The target was an EF-hand domain-containing protein from Eucestoda.

Target sequence: MEQYVKDNRMNQTVVQRWIRLFDPKGTGKITLESFCETLGEDVDEMLKQYPPTNVQQIRLIDREMSERMMENLLNQTRLAVREHPGDLRAQAATIKAYADRRYGDSWHCFIVNGSHGYFYSHKPNHSISFYFSDNYYFIFCTPLN

Starting minibinder: SPEAARRARRRRAVVALYRDLYARRDGRNATVSARGPGSDLQRAVEAHPRESEELLELLEEEQ

Predicted complex (target, then binder):
């Protein structure tokens, strides 16, 4: 009991000292930029050396396409997430636009967070699905006419 | 060198807190709550008490 109370007081004191250093204006929030500025760190260097964990690893679910096509589409997915964080519609639009331009025919990109069911037809060897950055991605092609 | 060792300790503390506070989020645009019960800052300090204290001491000495 007494030790728990002492530990809790020490933690509250540490938090108050952090607030004075990192939130001196009393906004109630600390941006990454403010965090790095206070510590004398470079935001771009920090993100490069220690990228957010939610964008680091793609886990393949199903691949029906060449390895080279897969690598290109996965790379474009990484770029789409970096440029449109949290904007799944913009990500899907970007990925589809790349695939349409690079490979022709009509491409489709669906991004799902959470429980889902799916069923679709596609051009042979033109489909991939994977989990990345808390979402399931489905990228596939159907022939034009 | 002793200076390099101190810089390495500081860097490790910074990285541990960065990973807890920002790396689970959208990196550059990430913002954490600093005030109130259950704030992100309080949780991170409780999860990383040694790193938090060490970094505070270094920053307070620099002032």
């Amino acid at each position: 009991m007494e030790q728990y109370v002492k530990d809790n007081r020490m933690n509250q004191t540490v938090v108050q000292r952090w607030i004075r250093l990192f939130d001196p204006k009393g906004t109630g929030k600390i941006t990454l930029e403010s965090f790095c500025e206070t510590l004398g760190e470079d935001v771009d260097e920090m993100l490069k050396q220690y990228p957010p964990t939610n964008v680091q690893q793609i886990r393949l679910i199903d691949r029906e396409m060449s390895e080279r096509m897969m690598e290109n589409l996965l790379n474009q997915t990484r770029l789409a997430v970096r440029e449109h964080p949290g904007d799944l519609r913009a990500q899907a639009a970007t990925i589809k636009a790349y695939a349409d331009r690079r490979y022709g025919d009509s491409w489709h990109c669906f991004i799902v967070n959470g429980s889902h069911g799916y069923f679709y037809s596609h051009k042979p060897n033109h489909s991939i699905s994977f989990y990345f950055s808390d979402n399931y991605y489905f990228i596939f092609c159907t022939p034009l006419n | 060198s002793p200076e390099a060792a101190r810089r390495a300790r500081r860097r490790r503390a910074v990285v541990a807190l960065y990973r807890d506070l920002y790396a689970r989020r959208d990196g550059r645009n990430a913002t954490v709550s600093a005030r109130g019960p259950g704030s992100d800052l309080q949780r991170a300090v409780e999860a990383h008490p040694r790193e938090s204290e060490e970094l505070l001491e270094l920053l307070e000495e620099e002032q």

None of these binders was made or tested, and all structures and binding effects are predictions.

## Design 1: Y18D, Y22F, E57D

In the binder's first helix, Y18 lay against target L32, M46 and Y50 and hydrogen-bonded to the Y50 backbone, while Y22 touched target T31, L32 and F35 and bonded to the I30 and T31 backbone. Binder E57, in the third helix, grazed target R17.

The modelled interface deteriorated. D57 formed a salt bridge with R17, but D18 and F22 lacked the tyrosines' hydrogen bonds. Placing a carboxylate among hydrophobic side chains was probably costly, though no single change could be blamed.

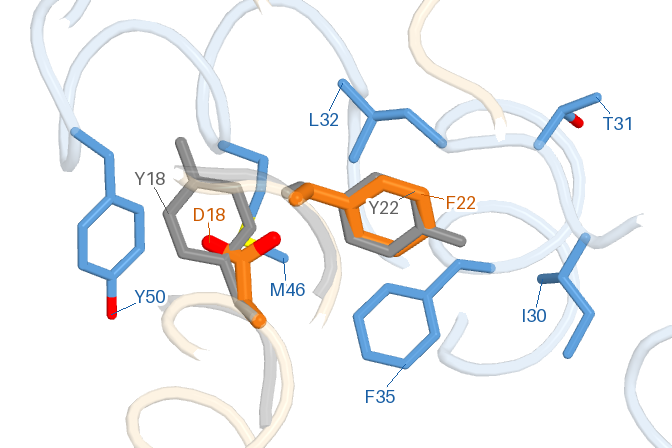
Y22F and Y18D near target L32, F35 and Y50, with the old binder laid onto the new pose; old side chains are gray, new ones orange and target residues blue. Dashes in these pictures mark polar contacts in a single prediction; some don't hold up in repeat predictions, and the text doesn't count them.

## Design 2: A23G

Binder A23, in the loop after the first helix, hydrogen-bonded through its backbone to target T53.

The change was predicted to be helpful, and this design became the parent. G23 kept the backbone-to-backbone bond, and binder Y18 gained contact with target F35. Glycine allows backbone angles that alanine disfavors, which may have let the helix end settle more comfortably.

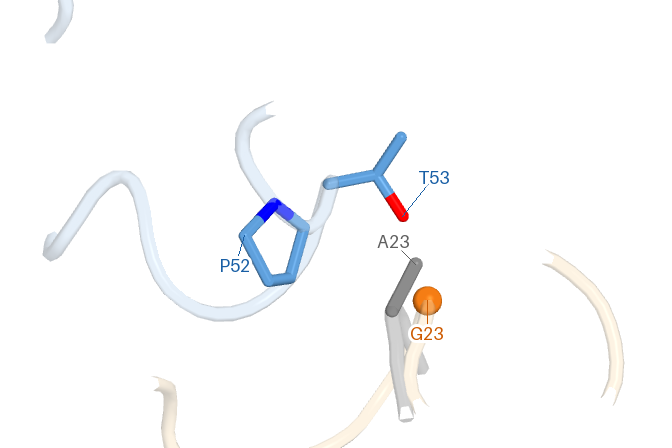
A23G beside target P52 and T53.

## Design 3: V32F

Binder V32, in the strand, paired its backbone with target I30 and rested against that side chain.

The predicted effect was strongly negative. F32 kept both interactions and reached target F35, while contacts from binder T31 to target K29 and binder L59 to target F22 disappeared. The ring may have crowded a site suited to a compact, strand-favoring valine.

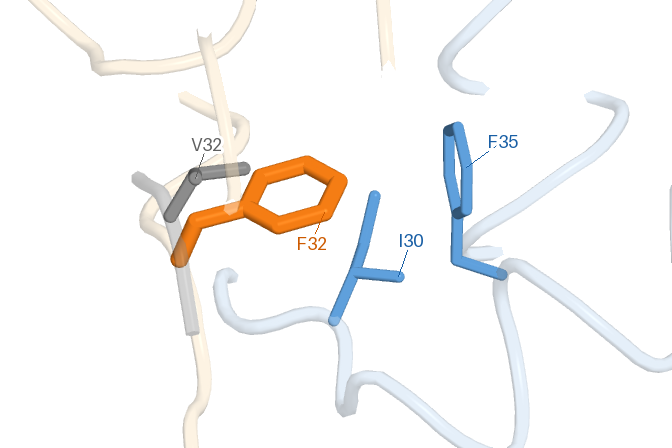
V32F with target I30 and F35.

## Design 4: Y18A

In the parent, binder Y18 touched target L32, F35, M46 and Y50 and hydrogen-bonded to the Y50 backbone.

Alanine was predicted to be very harmful. It still touched M46 and Y50, but lost L32, F35 and the hydrogen bond. A methyl group presumably left much of this hydrophobic site unfilled.

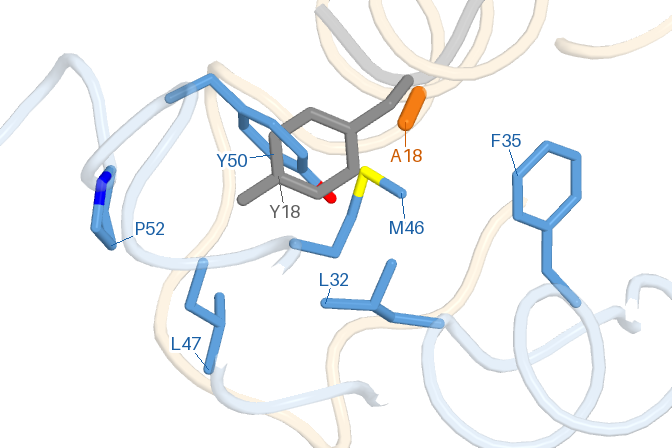
Y18A among target L32, F35, M46 and Y50.

## Design 5: A34T, L41H, Q63M

Binder A34, just past the strand, bonded to the backbone of target G28 and touched I30. Binder L41, in the second helix, leaned on target W18, and the terminal Q63 brushed target L21.

The combination had a negative predicted effect. T34 added hydrogen bonds to target D23 and G28, H41 bonded to W18, and M63 had no lasting contact. The new bonds may not have repaid the cost of taking polar groups out of water.

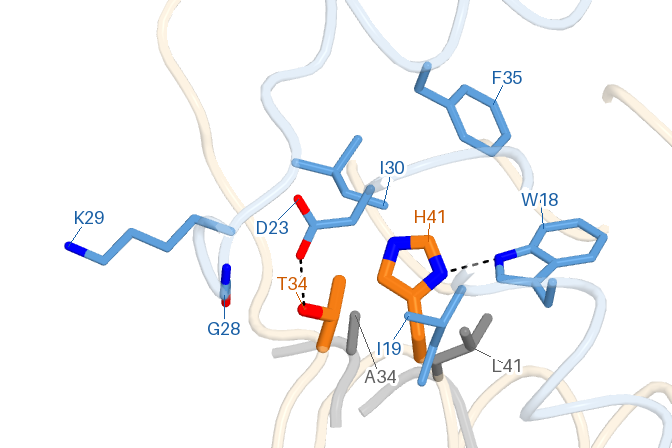
A34T and L41H near target W18, D23, G28 and I30.

## Design 6: R10N, R11Y, E60R

Early in the first helix, binder R10 hydrogen-bonded to the backbone of target L39, and binder R11 formed a salt bridge with target E41 and a hydrogen bond with Q49. Binder E60, in the third helix, paired with target R17.

Together these changes were predicted to be harmful. N10 had no stable contact, Y11 kept the Q49 bond and touched E41 and Y50, and R60 put a positive charge beside R17. Lost salt bridges and added repulsion were plausible causes.

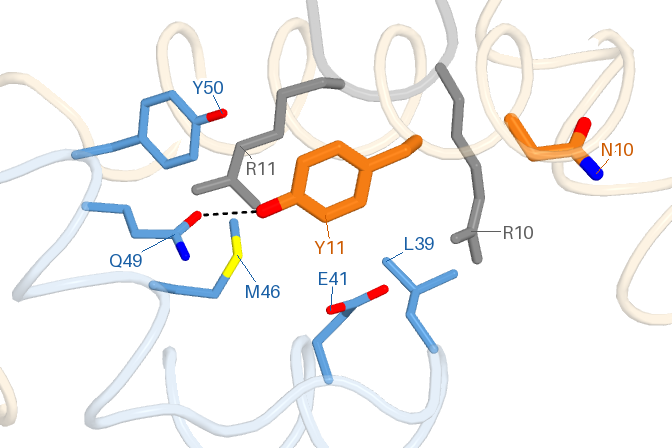
R11Y and R10N near target L39, E41, Q49 and Y50.

## Design 7: R35N

Binder loop residue R35 touched target I19 and G28 and held D23 by a salt bridge and a bond to its backbone.

The change was predicted to be harmless, but was not carried forward. N35 retained only the G28 contact. The arginine's polar interactions may have been worth little in competition with water.

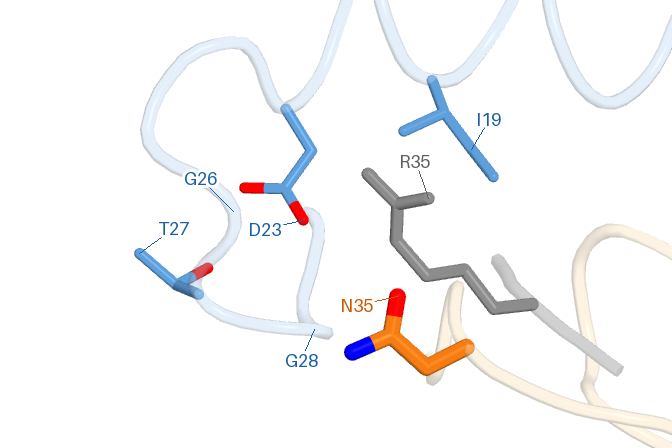
R35N near target I19, D23 and G28.

## Design 8: E53Q

Binder E53, in the third helix, made only glancing contact with target R17 in the parent.

The modelled interface was about as good as before, and the parent was kept. Q53 skimmed target V14 and R17. With no steady salt bridge to break, removing the charge probably cost little.

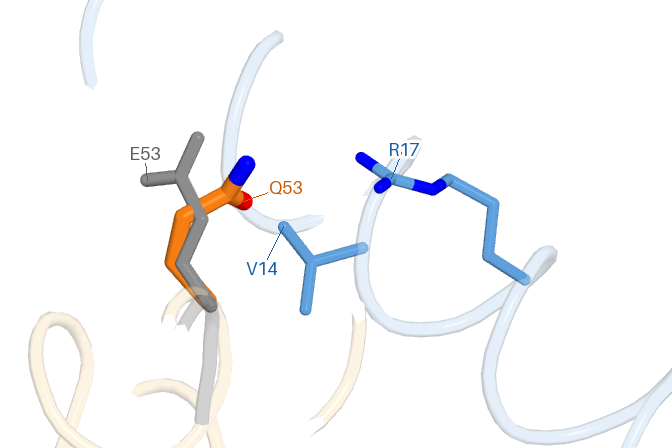
E53Q beside target V14 and R17.

## Design 9: L41I

Binder L41 rested on target W18 from the second helix.

The predicted effect was neutral, so leucine stayed. I41 touched both W18 and target I30, while binder Y18 lost contact with target F35. The site seemed to accept either shape of a similarly sized aliphatic side chain.

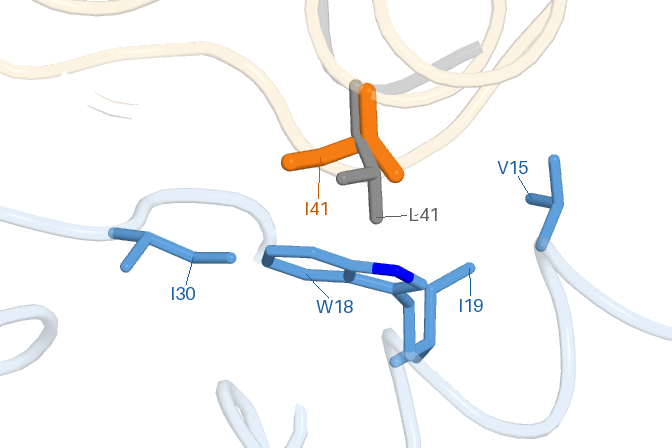
L41I with target W18 and I30.

## Design 10: R10S

Binder R10 donated a hydrogen bond to the backbone of target L39.

Serine made no appreciable predicted difference and was not adopted. S10 had no persistent target contact, so that bond appeared dispensable. This suggested that design 6 had suffered more from R11Y, E60R or both than from losing R10.

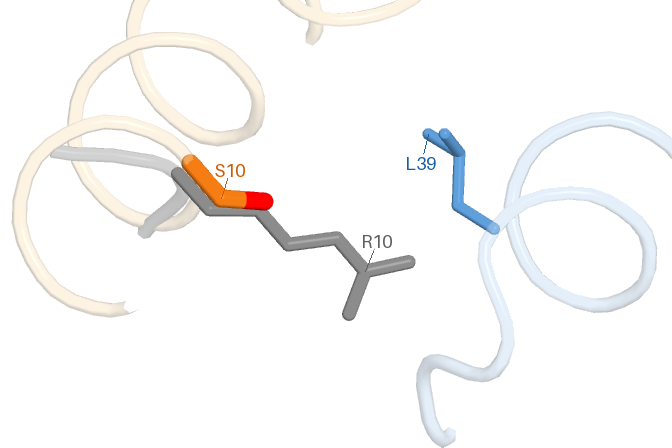
R10S near target L39.

## Design 11: G27F

Binder G27, in the loop before the strand, lay just within reach of target L32 and L47.

The modelled interface got worse. F27 only grazed target L32 and N75, although neighboring binder D26 gained contacts with target V55 and R78. The ring found no pocket, and the loop may have needed glycine's flexibility.

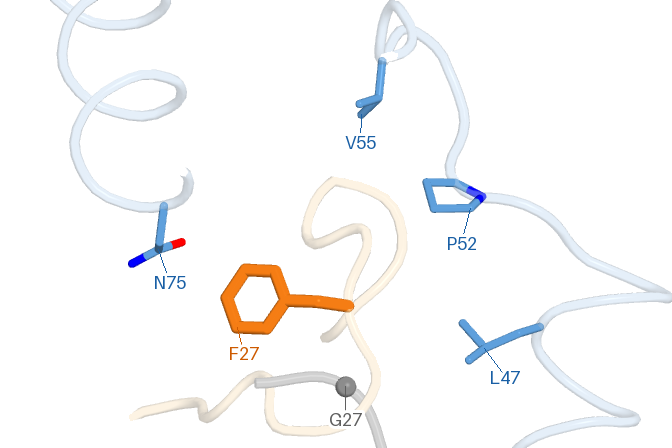
G27F with target L47, P52, V55 and N75.

## Design 12: L56T

Binder L56, in the third helix, lay against target V14, R17 and W18.

This change was predicted to be harmless, and the parent remained in place. T56 lost V14, kept R17 and W18, and hydrogen-bonded to W18. That bond may have offset the smaller hydrophobic surface.

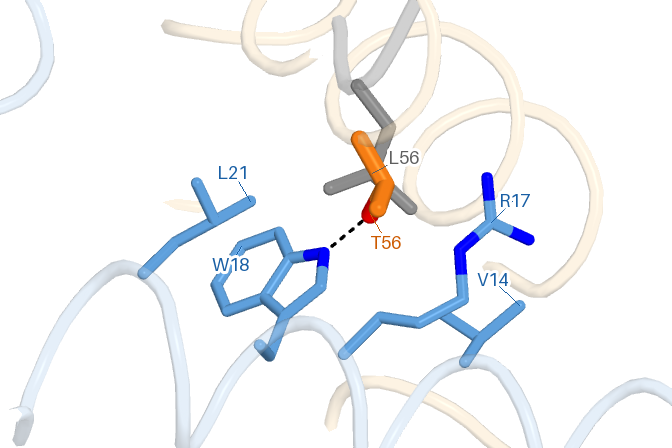
L56T near target V14, R17 and W18.

## Design 13: A34K, Q42V, V45T

Binder A34 bonded to the backbone of target G28 and touched I30. In the second helix, binder Q42 touched target V15, and binder V45 touched target V14 and V15.

The net predicted effect was negligible, and none of the changes was kept. K34 lost steady contact, V42 stayed on V15, and T45 lay against target V14 and W18. Binder V14 and L17 both gained target F35, so gains and losses may have balanced.

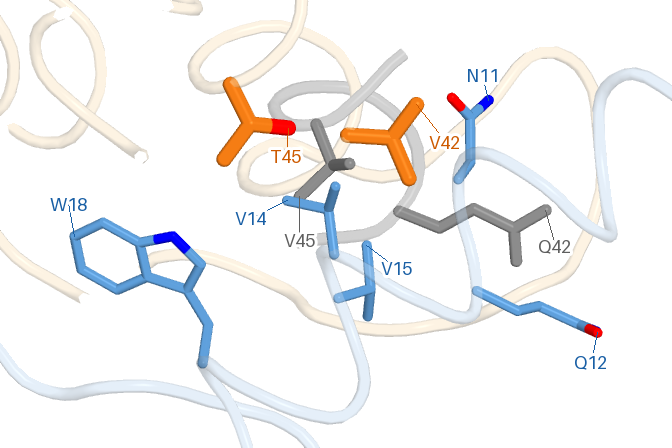
V45T and Q42V near target V14, V15 and W18.

## Design 14: Q42L

Binder Q42 presented a polar side chain to target V15.

The modelled interface improved, making this design the new parent. L42 touched target M10 as well as V15, and binder V45 shifted from target V14 and V15 toward M10. Leucine likely suited this hydrophobic patch better than glutamine, with more reach and helix preference than the valine in design 13.

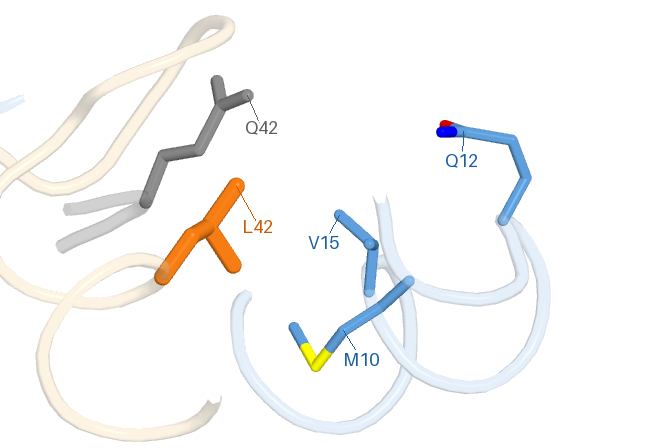
Q42L with target M10 and V15.

## Design 15: V15I, Y22F, R35N

Binder V15, in the first helix, touched target Y50. Binder Y22 bonded to the backbone of target I30 and T31 and touched T31, L32 and F35, while binder R35 held target D23 and touched I19 and G28.

The set was predicted to be harmful. I15 additionally reached target M46, F22 kept the packing without the hydrogen bonds, and N35 barely reached its neighbors. R35N alone had been neutral in an earlier parent, which pointed to the other changes or their combination.

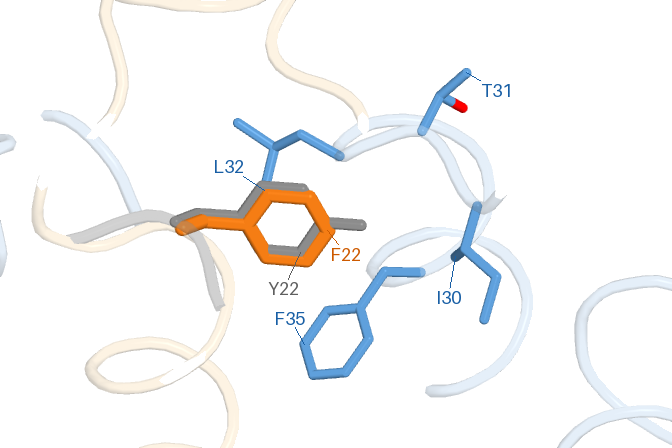
Y22F near target I30, T31, L32 and F35, with the old binder laid onto the new pose.

## Design 16: G23S, L41M, V45T

Binder G23 shared a backbone hydrogen bond with target T53. Binder L41 touched target W18 and I30, and binder V45 touched target M10 and W18.

The modelled interface deteriorated sharply. S23 kept its bond, but M41 and T45 retained only W18, and binder R24 lost a backbone bond to target N54. A side chain at position 23 may have strained the loop, consistent with design 2, but the reduced hydrophobic packing could also have been responsible.

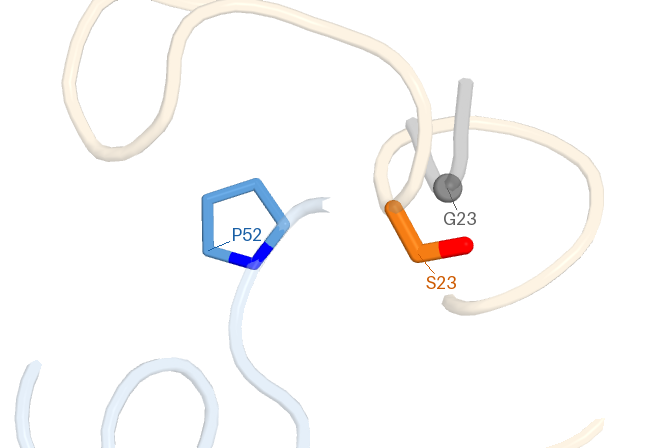
G23S beside target P52.

## Design 17: Y22F, S33R, P49K

Binder Y22 touched target T31, L32 and F35 and bonded to the I30 and T31 backbone. Binder S33, in the strand, brushed target G28, and P49, in the third helix, had no regular target contact.

The predicted effect was positive, and all three changes passed into the parent. F22 kept the packing without the hydrogen bonds, R33 still only brushed G28, and K49 stayed clear of the target. Elsewhere, binder L41 gained target F22, and binder E57 formed a salt bridge with target R17. These contacts did not reveal which change helped, and Y22F had also appeared in designs 1 and 15, which fared worse than their parents.

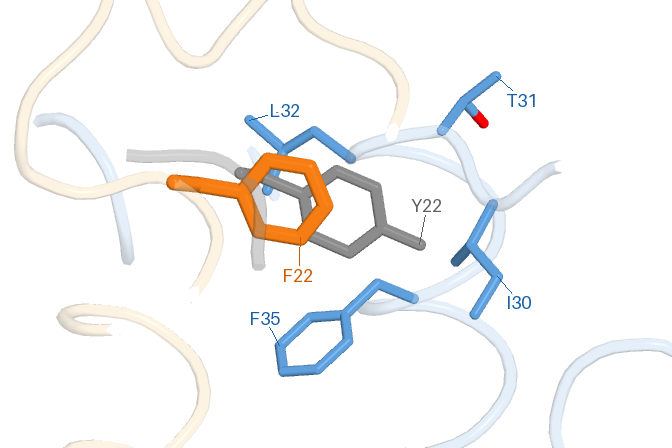
Y22F with target I30, T31, L32 and F35.

## Design 18: Y18I

Binder Y18 still spanned target L32, F35, M46 and Y50, with its hydrogen bond to the Y50 backbone.

Isoleucine was predicted to be very harmful. It touched only F35 and M46, losing L32, Y50 and the hydrogen bond. As with alanine, hydrophobicity alone seemed insufficient without tyrosine's long ring and hydroxyl.

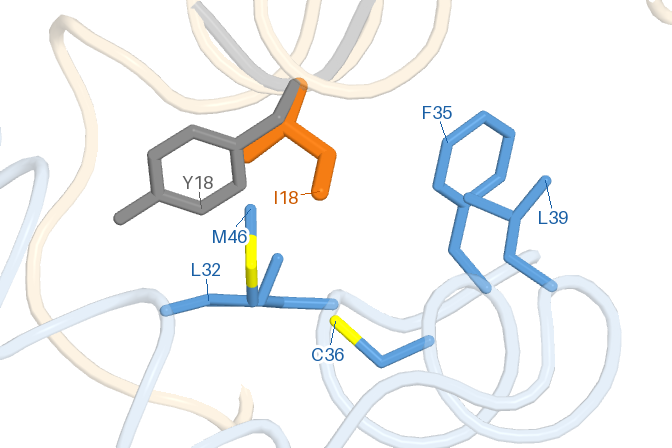
Y18I near target L32, F35 and M46, with the old binder laid onto the new pose.

## Design 19: R25L, S52L, L56F

Binder loop residue R25 grazed target P52. In the third helix, binder S52 touched target W18, and L56 touched target R17 and W18.

The predicted effect was negative. L25 and L52 kept the same partners and F56 added target L21, but binder E57 lost its salt bridge with R17 and binder L59 lost target F22. The extra bulk near W18 may have displaced the helix, though the changes were not tried separately.

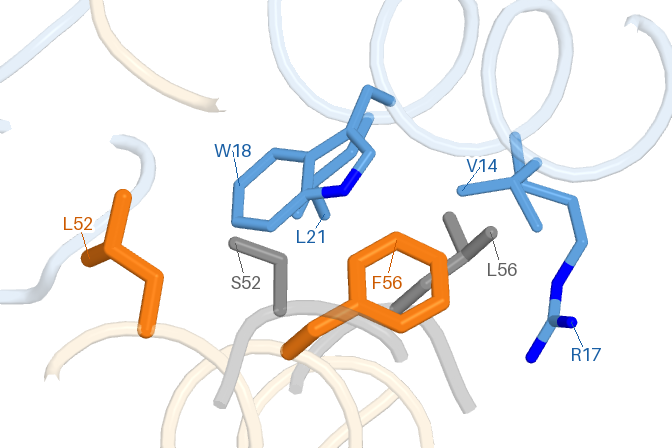
L56F and S52L near target R17, W18 and L21.

## The resulting binder

Design 17 was the best overall, carrying A23G, Q42L, Y22F, S33R and P49K. Its modelled interface was confidently predicted and far better than the starting one.

Final sequence: SPEAARRARRRRAVVALYRDLFGRRDGRNATVRARGPGSDLLRAVEAHKRESEELLELLEEEQ

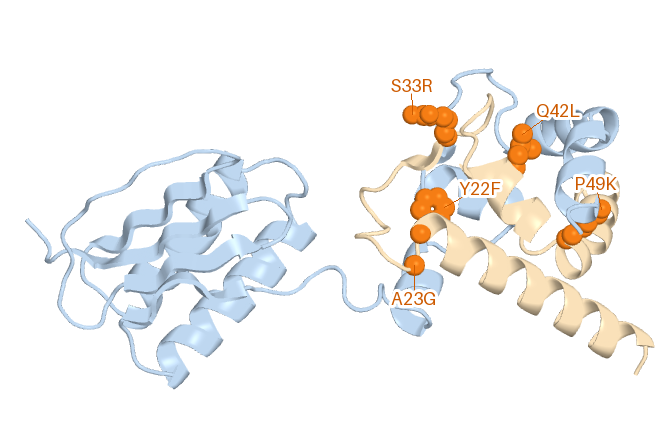
The final complex, with the target pale blue, the binder pale orange and side chains that differ from the start as orange spheres.

The predictions most clearly favored tyrosine at binder position 18, filling the site formed by target L32, F35, M46 and Y50 and bonding to the Y50 backbone. They also favored a compact valine at 32, paired with target I30, glycine at loop positions 23 and 27, and leucine at 42 against target V15. Binder position 22 held an aromatic ring against target L32 and F35 throughout, with no clear verdict on its hydroxyl. Near target W18, leucine or isoleucine suited binder position 41, and leucine or threonine suited 56.

Among charges, the predictions tentatively favored keeping binder R11 opposite target E41 and acidic residues at 57 and 60 opposite target R17, whereas binder R10, R35 and E53 were individually replaceable. They argued against smaller side chains at 18, phenylalanine at 27 or 32 and, less certainly, a positive charge beside target R17 or extra bulk around target W18.